Researcher: The starting design is a nanobody against a conserved protein of the DIM6/NTAB family.

Target: MNKKKLNYTDCADVVTKSLRRGAFLTTKNGDKVNSMVIGWGHIGRVWELPVFIAYVRDSRYTREMLDANPEFTVNVPVNGYERNAFAICGARSGRDMDKIEAAGLTLVEPEVVSVPGIKEYPLTLECRVLYREEQDASRLPESIRSKFYSVENDDHIAYYGEIVAAYMIED

Starting design: QVQLVESGGGLVQAGGSLRLSCAASGIDFIFYTMAWYRQDPGKQRALVARITDDGRIKYDDSVKGRFTISRDNAKNTVHLQMNSLKPEDTAVYYCNARDIITEAFYWGQGTQVTVSS

The two are predicted to dock like this:
């Protein structure tokens, strides 16, 4: 299995466009690996570092995993996507099941962080969390708040991840 | 546009049954977790039951054993079978859809259920 190195500026357009369909956000704590689908994110530069910002609701299993091990990978569906894998990883909790096995995903050893990537979605960002901040949904315009925060207190946490490796998995 | 249309509400005697239906349009149904919420006057909406695309279900404790949620992915419908109804089940019932990718919530306009003693 071969990995073609990328600069984050080489893939920022593809990453941003692909978020409309979703990407995989993977976390690891001990021997447990979990992936979720994300439709939100930012890729760019802050603090003179390449950064991907992931948004995770407070209630998600991923939030607990990131608080315990502040590293993640992002895998982008540049070769298309499999609908059932996206439904499984987006709708179901890793607290209750092994989503990697259920979705038929193949884990790939990382280059820098501790969190594996996903072979089937080969554009890979390995990230180390630099900073996290809690979103305050009460500060949002009503049209946004009513659409995304209309049930219970379940705001997002923004995780600022330094992109420590970026590559395309080739095979 | 996403549209959710509830039906099946009404007046029923305590101990009776009702079946609520929700027809969804404008969505790819397997990317949505579906739910029923209910709202008493002056209170917040409360979860009644939730069902994932593959049929995993959560019920509020107050309705376990009496209510059954189901979904038909081919017809884009979700149902709530309500048995052994009690006066405290009186509420407006709302169909809810959560987009698992964008995380947006969508709501129907609600259907009134009234349980008389």
């Amino acid at each position: 299995m071969n990995k073609k190195k990328l600069n984050y500026t080489d893939c920022a357009d593809v990453v941003t466009k692909s978020l409309r369909r979703g990407a995989f956000l993977t976390t690891k704590n001990g021997d447990k690996v979990n992936s979720m689908v994300i439709g939100w994110g930012h890729i760019g530069r802050v603090w003179e570092l390449p950064v991907f910002i992931a948004y995770v609701r407070d209630s998600r299993y991923t939030r607990e995993m990131l608080d315990a091990n502040p590293e993640f990978t992002v895998n982008v569906p540049v070769n298309g996507y499999e609908r059932n894998a996206f439904a499984i990883c987006g709708a179901r909790s890793g607290r209750d099941m092994d989503k990697i096995e259920a979705a038929g995903l193949t884990l790939v050893e990382p280059e820098v962080v501790s969190v594996p990537g996903i072979k089937e979605y080969p554009l890979t960002l390995e990230c180390r969390v630099l900073y996290r901040e809690e979103q305050d949904a009460s500060r949002l315009p009503e049209s946004i708040r009513s659409k995304f925060y209309s049930v219970e207190n379940d705001d997002h946490i923004a995780y600022y991840g330094e992109i420590v490796a970026a590559y395309m998995i080739e095979d | 546009q996403v549209q959710l249309v509830e039906s099946g509400g009404g007046l029923v005697q305590a101990g009776g049954s009702l079946r609520l239906s929700c027809a969804a349009s404008g969505i790819d149904f397997i990317f949505y977790t579906m739910a029923w919420y209910r709202q008493d006057p002056g209170k917040q909406r409360a979860l009644v039951a939730r069902i994932t695309d593959d049929g995993r279900i959560k019920y509020d404790d107050s309705v376990k054993g009496r209510f059954t949620i189901s979904r038909d992915n081919a017809k884009n419908t979700v149902h709530l079978q309500m048995n052994s109804l009690k006066p405290e089940d009186t509420a407006v019932y709302y169909c809810n859809a959560r987009d698992i990718i964008t995380e947006a919530f969508y709501w129907g306009q609600g259907t009134q259920v009234t349980v008389s003693s």

How does it sit?

Modeller: Every structure and outcome here is a computational prediction, not an assay result. Numbering runs sequentially along each chain, without an antibody scheme.

The binder's CDR1 lies against a target helix at Arg83, Phe86 and Ala87, while CDR2 meets the target's loop residue Arg92. CDR3 stretches from that helix past target Gly39, Trp40 and Arg57 to Lys147 and Phe148. Framework residues Tyr37 and Trp107 rest on target Val151. Each variant is built on the baseline, the best design so far.

Researcher: Rank D28W/Y106E against the baseline: which binds more strongly?

Modeller: The baseline is predicted to, by far. CDR1's Asp28 forms a salt bridge with target Arg83, and CDR3's Tyr106 lies against target Lys147. The replacements remove that charge and that ring, but the variant has no reliable pose, so neither can be singled out.

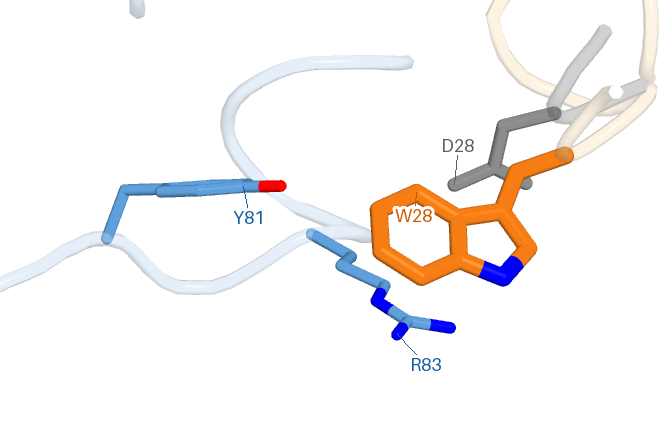
D28W near target Tyr81 and Arg83, with the old side chain gray, the new one orange and target residues blue. Each close-up shows one of several predicted models, with close polar atoms joined by dashes; the text follows the consensus of the predictions, so the two can differ.

Researcher: Where does D54E/I100F stand relative to the baseline?

Modeller: Behind it in predicted binding. In CDR2, the longer Glu54 still touches target Arg92 but loses the salt bridge. In CDR3, Phe100 covers target Ala87, Gly90 and Ala91 just as isoleucine does, so its bulk reaches nothing new. Either replacement could be responsible.

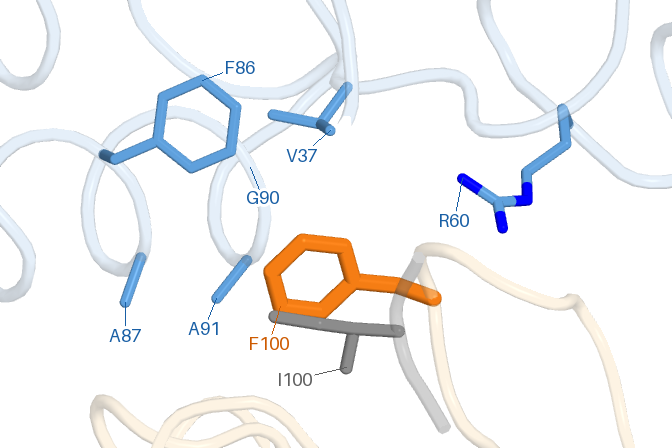
I100F among target residues including Ala87, Gly90 and Ala91.

Researcher: What does I30M/Y106H do to affinity?

Modeller: It reduces the predicted affinity. CDR1's Met30 keeps contact with target Arg83 and adds Ala87, but His106 has no steady partner in place of target Lys147. That loss may outweigh the methionine's extra reach.

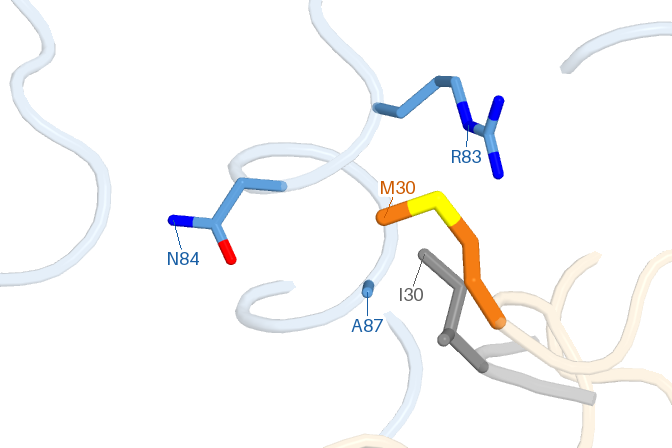
I30M beside target Arg83, Asn84 and Ala87.

Researcher: Which binds more strongly, I101L/T102V or the baseline?

Modeller: The baseline, by a wide computed margin. In its CDR3, Ile101 leans on target Arg21 and shares a backbone-to-backbone hydrogen bond with target Gly39, while Thr102's backbone bonds to target Trp40. The variant cannot be placed with confidence. Perhaps altered branching or the missing hydroxyl unsettles this closely fitted stretch.

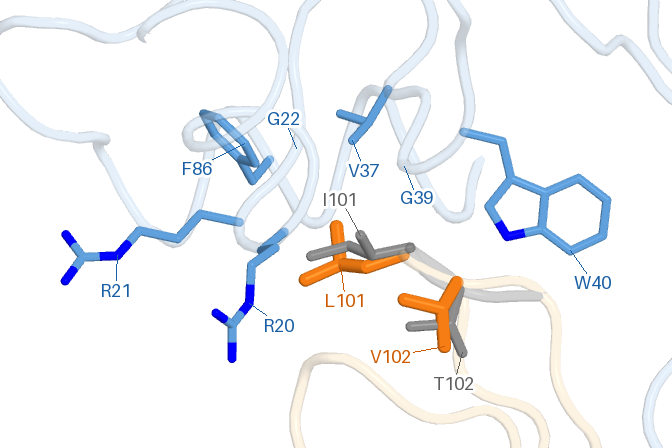
I101L/T102V with target residues including Arg21, Gly39 and Trp40.

Researcher: Where does I101T/E103L stand?

Modeller: Far behind in the predictions, with no dependable pose. Threonine makes binder position 101 smaller and more polar. Leucine cannot reproduce the salt bridge from CDR3's Glu103 to target Arg57, or its hydrogen bond to target His156. Both are plausible costs.

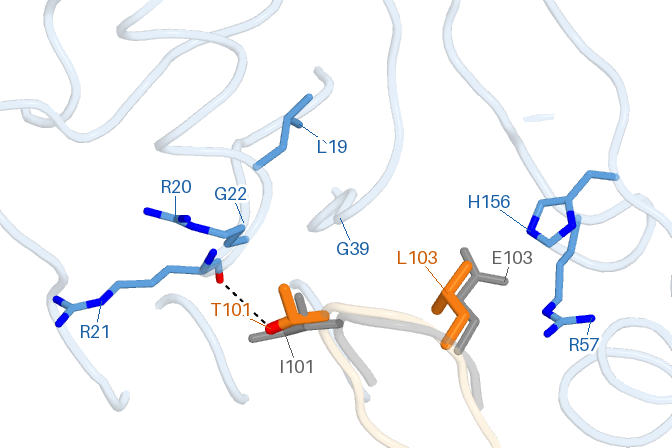
I101T/E103L with target residues including Arg21, Gly39, Arg57 and His156.

Researcher: What does E103S alone do to affinity?

Modeller: It sharply reduces the computed affinity. Serine keeps the backbone hydrogen bond to target Arg57 but, being short and neutral, loses the side-chain contacts with Arg57 and His156. Binder Arg98 gains a salt bridge to target Glu152 without making up the difference. This suggests the glutamate side chain is an anchor.

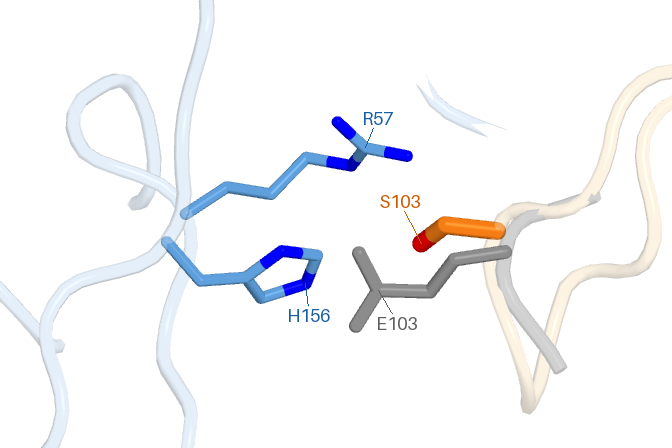
E103S beside target Arg57 and His156.

Researcher: Rank I100V/F105N against the baseline.

Modeller: The baseline is expected to bind more strongly. Both replacements shrink CDR3 side chains: Val100 no longer reaches target Ala87, and Asn105 keeps the backbone bond to target Lys147 but leaves Phe148. Binder Ile101 also loses its bond to target Gly39. New salt bridges elsewhere apparently do not compensate.

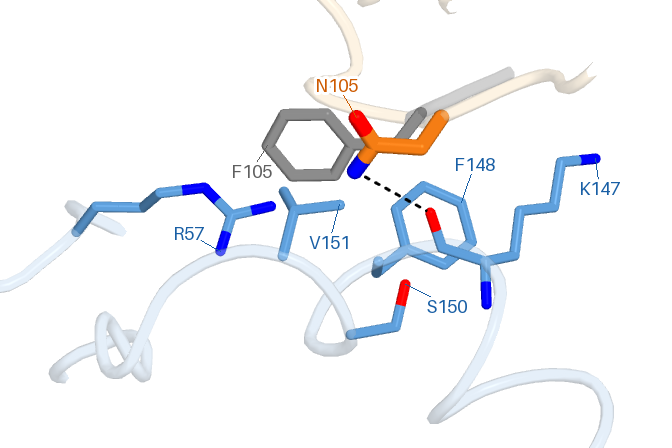
F105N with target residues including Lys147, Phe148 and Val151.

Researcher: Where does D53Y stand relative to the baseline?

Modeller: Ahead in predicted binding, so it becomes the baseline. This CDR2 position gives up a salt bridge with target Arg92 and instead lays a tyrosine across target Ala87, Ile88 and Ala91. Covering that nonpolar helix face seems worth more than the charge pair.

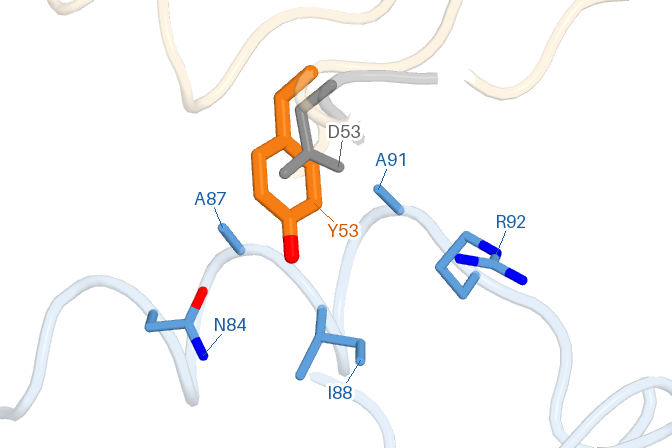
D53Y with target Asn84, Ala87, Ile88, Ala91 and Arg92.

Researcher: What does T52I/T102S do to affinity?

Modeller: It raises the modelled affinity, and both replacements carry forward. CDR2's Thr52 only grazes target Ala91, whereas isoleucine settles against Ala91 and Arg92. Binder Tyr53 now reaches that arginine too. Ser102 preserves the backbone bond to target Trp40. The added packing is a likely explanation, though neither replacement is tried alone.

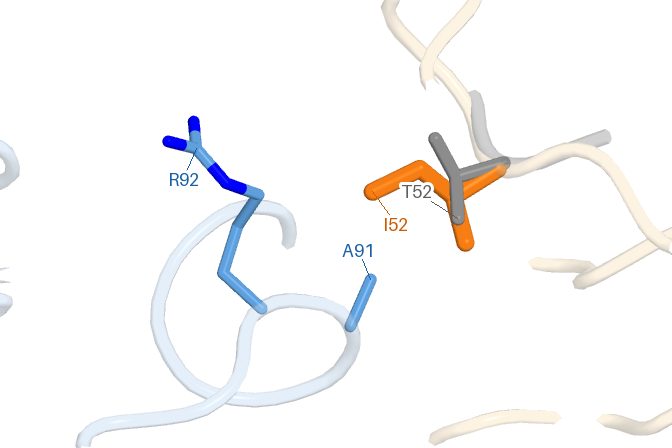
T52I beside target Ala91 and Arg92.

Researcher: Which binds more strongly, S102D/A104W or the baseline?

Modeller: The baseline, by a large predicted margin. Asp102 still bonds to target Trp40, and Trp104 touches target Lys147 and Phe148 as alanine does. Their CDR3 neighbours lose packing, however: Glu103 against target His156, and Tyr106 against target Lys147. The added bulk or charge may distort the loop.

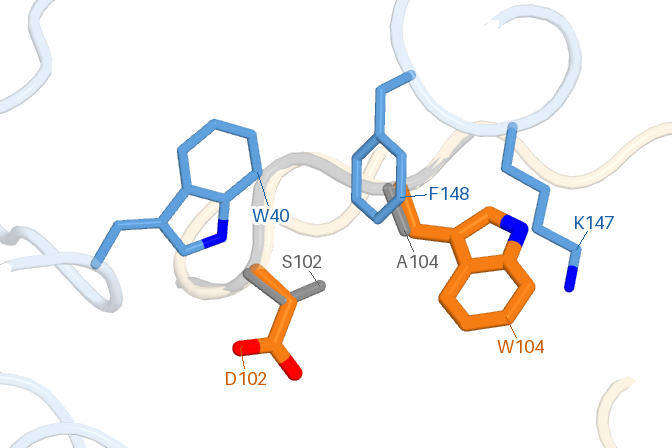
S102D/A104W with target Trp40, Lys147 and Phe148.

Researcher: Where does D28E stand?

Modeller: About level with the baseline in computed binding, so Asp28 stays. Glutamate keeps the salt bridge to target Arg83 and also rests against it, while binder Ile30 shifts from that arginine to target Ala87. Either acid seems to serve.

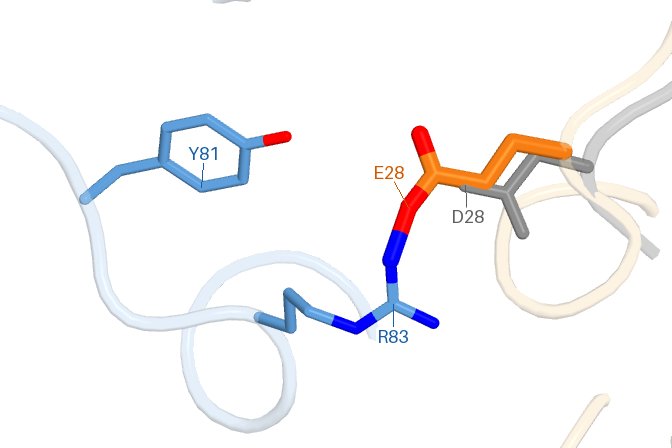
D28E near target Tyr81 and Arg83.

Researcher: What does F31L/F105H do to affinity?

Modeller: It raises the predicted affinity, and both join the baseline. CDR1's Leu31 releases target Arg83 but keeps Phe86 and Ala87. His105 retains the contacts with target Lys147 and Val151, and trades Phe148 for packing and a hydrogen bond with target Glu152. Binder Arg98 also forms a salt bridge to that glutamate.

There are losses, including Glu103's backbone bond to target Arg57 and Ile100's contact with target Ala91. The new polar contacts may outweigh them, but the leucine's share cannot be separated.

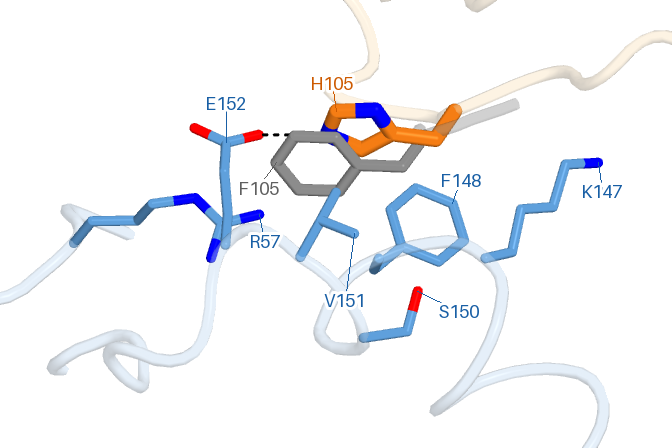
F105H with target residues including Lys147, Phe148, Val151 and Glu152.

Researcher: Rank E103D/Y106F against the baseline.

Modeller: The baseline is modelled as stronger. Asp103 forms salt bridges with target Arg57 and Arg60, but loses the hydrogen bond to target His156 and sits near the like-charged Glu152. Phe106 maintains the contact with target Lys147. The shorter acid looks the likelier cause, though the lost tyrosine hydroxyl could contribute.

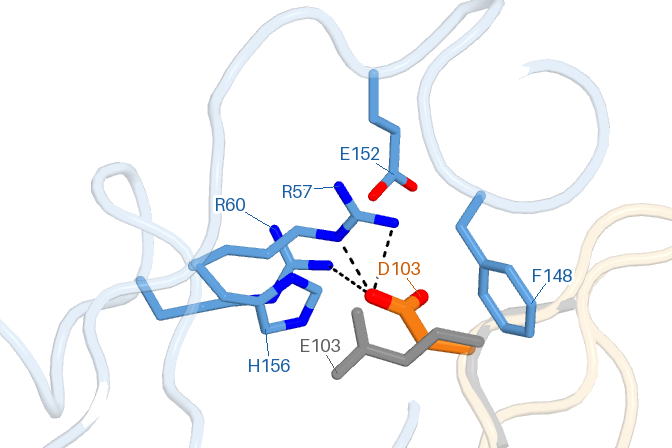
E103D with target Arg57, Arg60, Phe148, Glu152 and His156.

Researcher: Where does Y53D/E103N stand?

Modeller: Far behind in predicted binding. Asp53 regains its salt bridge to target Arg92 but uncovers Ile88 and Ala91. Neutral Asn103 merely brushes target Arg57 and His156, with neither salt bridge nor hydrogen bond. Given the earlier single replacements at these positions, both probably hurt.

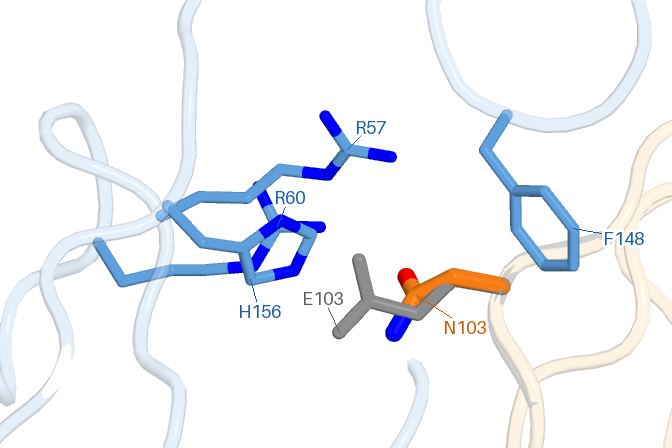
E103N with target Arg57, Arg60, Phe148 and His156.

Researcher: What does R56Y do to affinity?

Modeller: It lowers the expected affinity. CDR2's Arg56 lies against target Arg92 despite their shared charge, while tyrosine hardly reaches it. Binder Tyr53 also loses contact with that target arginine. Arginines can stack on one another, and here the packing may be worth more than relief from repulsion.

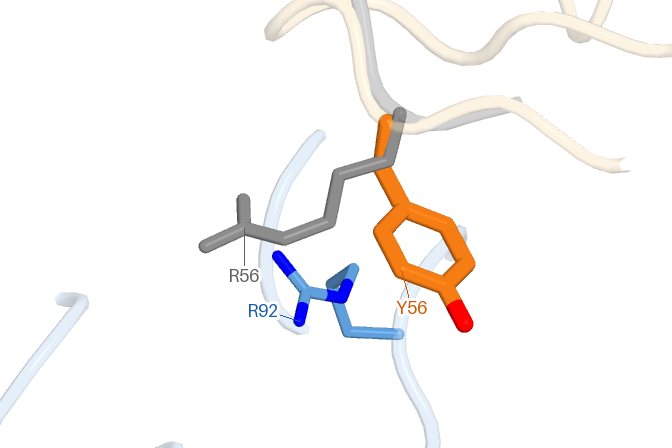
R56Y beside target Arg92.

Researcher: Which binds more strongly, Y53Q/R98Q or the baseline?

Modeller: The baseline, according to the predictions. Of the patch that tyrosine covers, Gln53 keeps only target Ala87. In CDR3, Gln98 removes a positive charge near target Arg57 and Arg60 but forfeits the salt bridge to target Glu152, and binder His105 loses its packing there too. Either replacement could account for the drop.

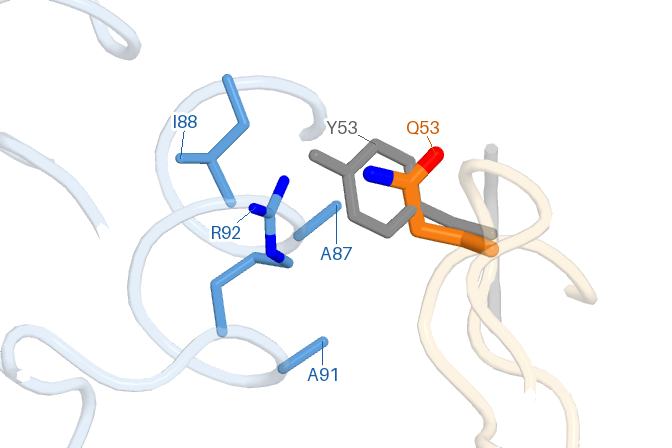
Y53Q with target Ala87, Ile88, Ala91 and Arg92.

Researcher: Which design is best overall?

Modeller: The one carrying F31L/T52I/D53Y/T102S/F105H. It is predicted to bind far better than the starting design, with a confidently modelled interface.

Final design: QVQLVESGGGLVQAGGSLRLSCAASGIDFILYTMAWYRQDPGKQRALVARIIYDGRIKYDDSVKGRFTISRDNAKNTVHLQMNSLKPEDTAVYYCNARDIISEAHYWGQGTQVTVSS

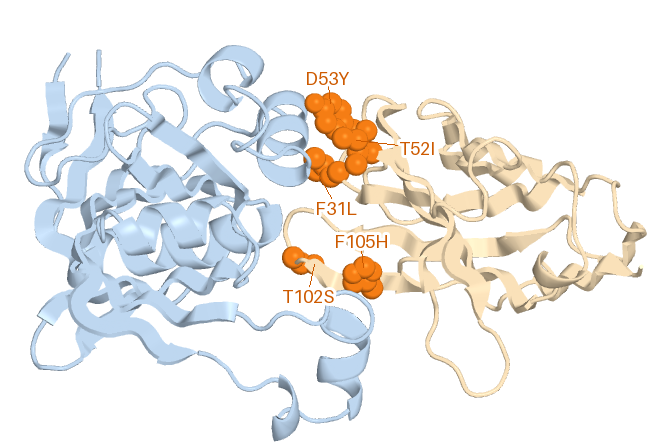
The final complex, with the target pale blue, the binder pale orange and side chains that differ from the start as orange spheres.

Researcher: What does this target want from a binder?

Modeller: The predictions favor glutamate at binder position 103, reaching target Arg57 and His156, tyrosine at 53 over the target's nonpolar helix face, and arginine at 56 against target Arg92. Single replacements support each of these. Either acid suits position 28, opposite target Arg83.

Less certainly, from paired replacements, they favor aliphatic side chains at binder positions 31, 52, 100 and 101, and small ones at 102 and 104. They also favor Asp54 by target Arg92, Arg98 and His105 around target Glu152, and Tyr106 on target Lys147.

They argue against shortening or neutralizing Glu103, crowding the middle of CDR3, and giving up packing near target Arg92 merely to improve the match of charges.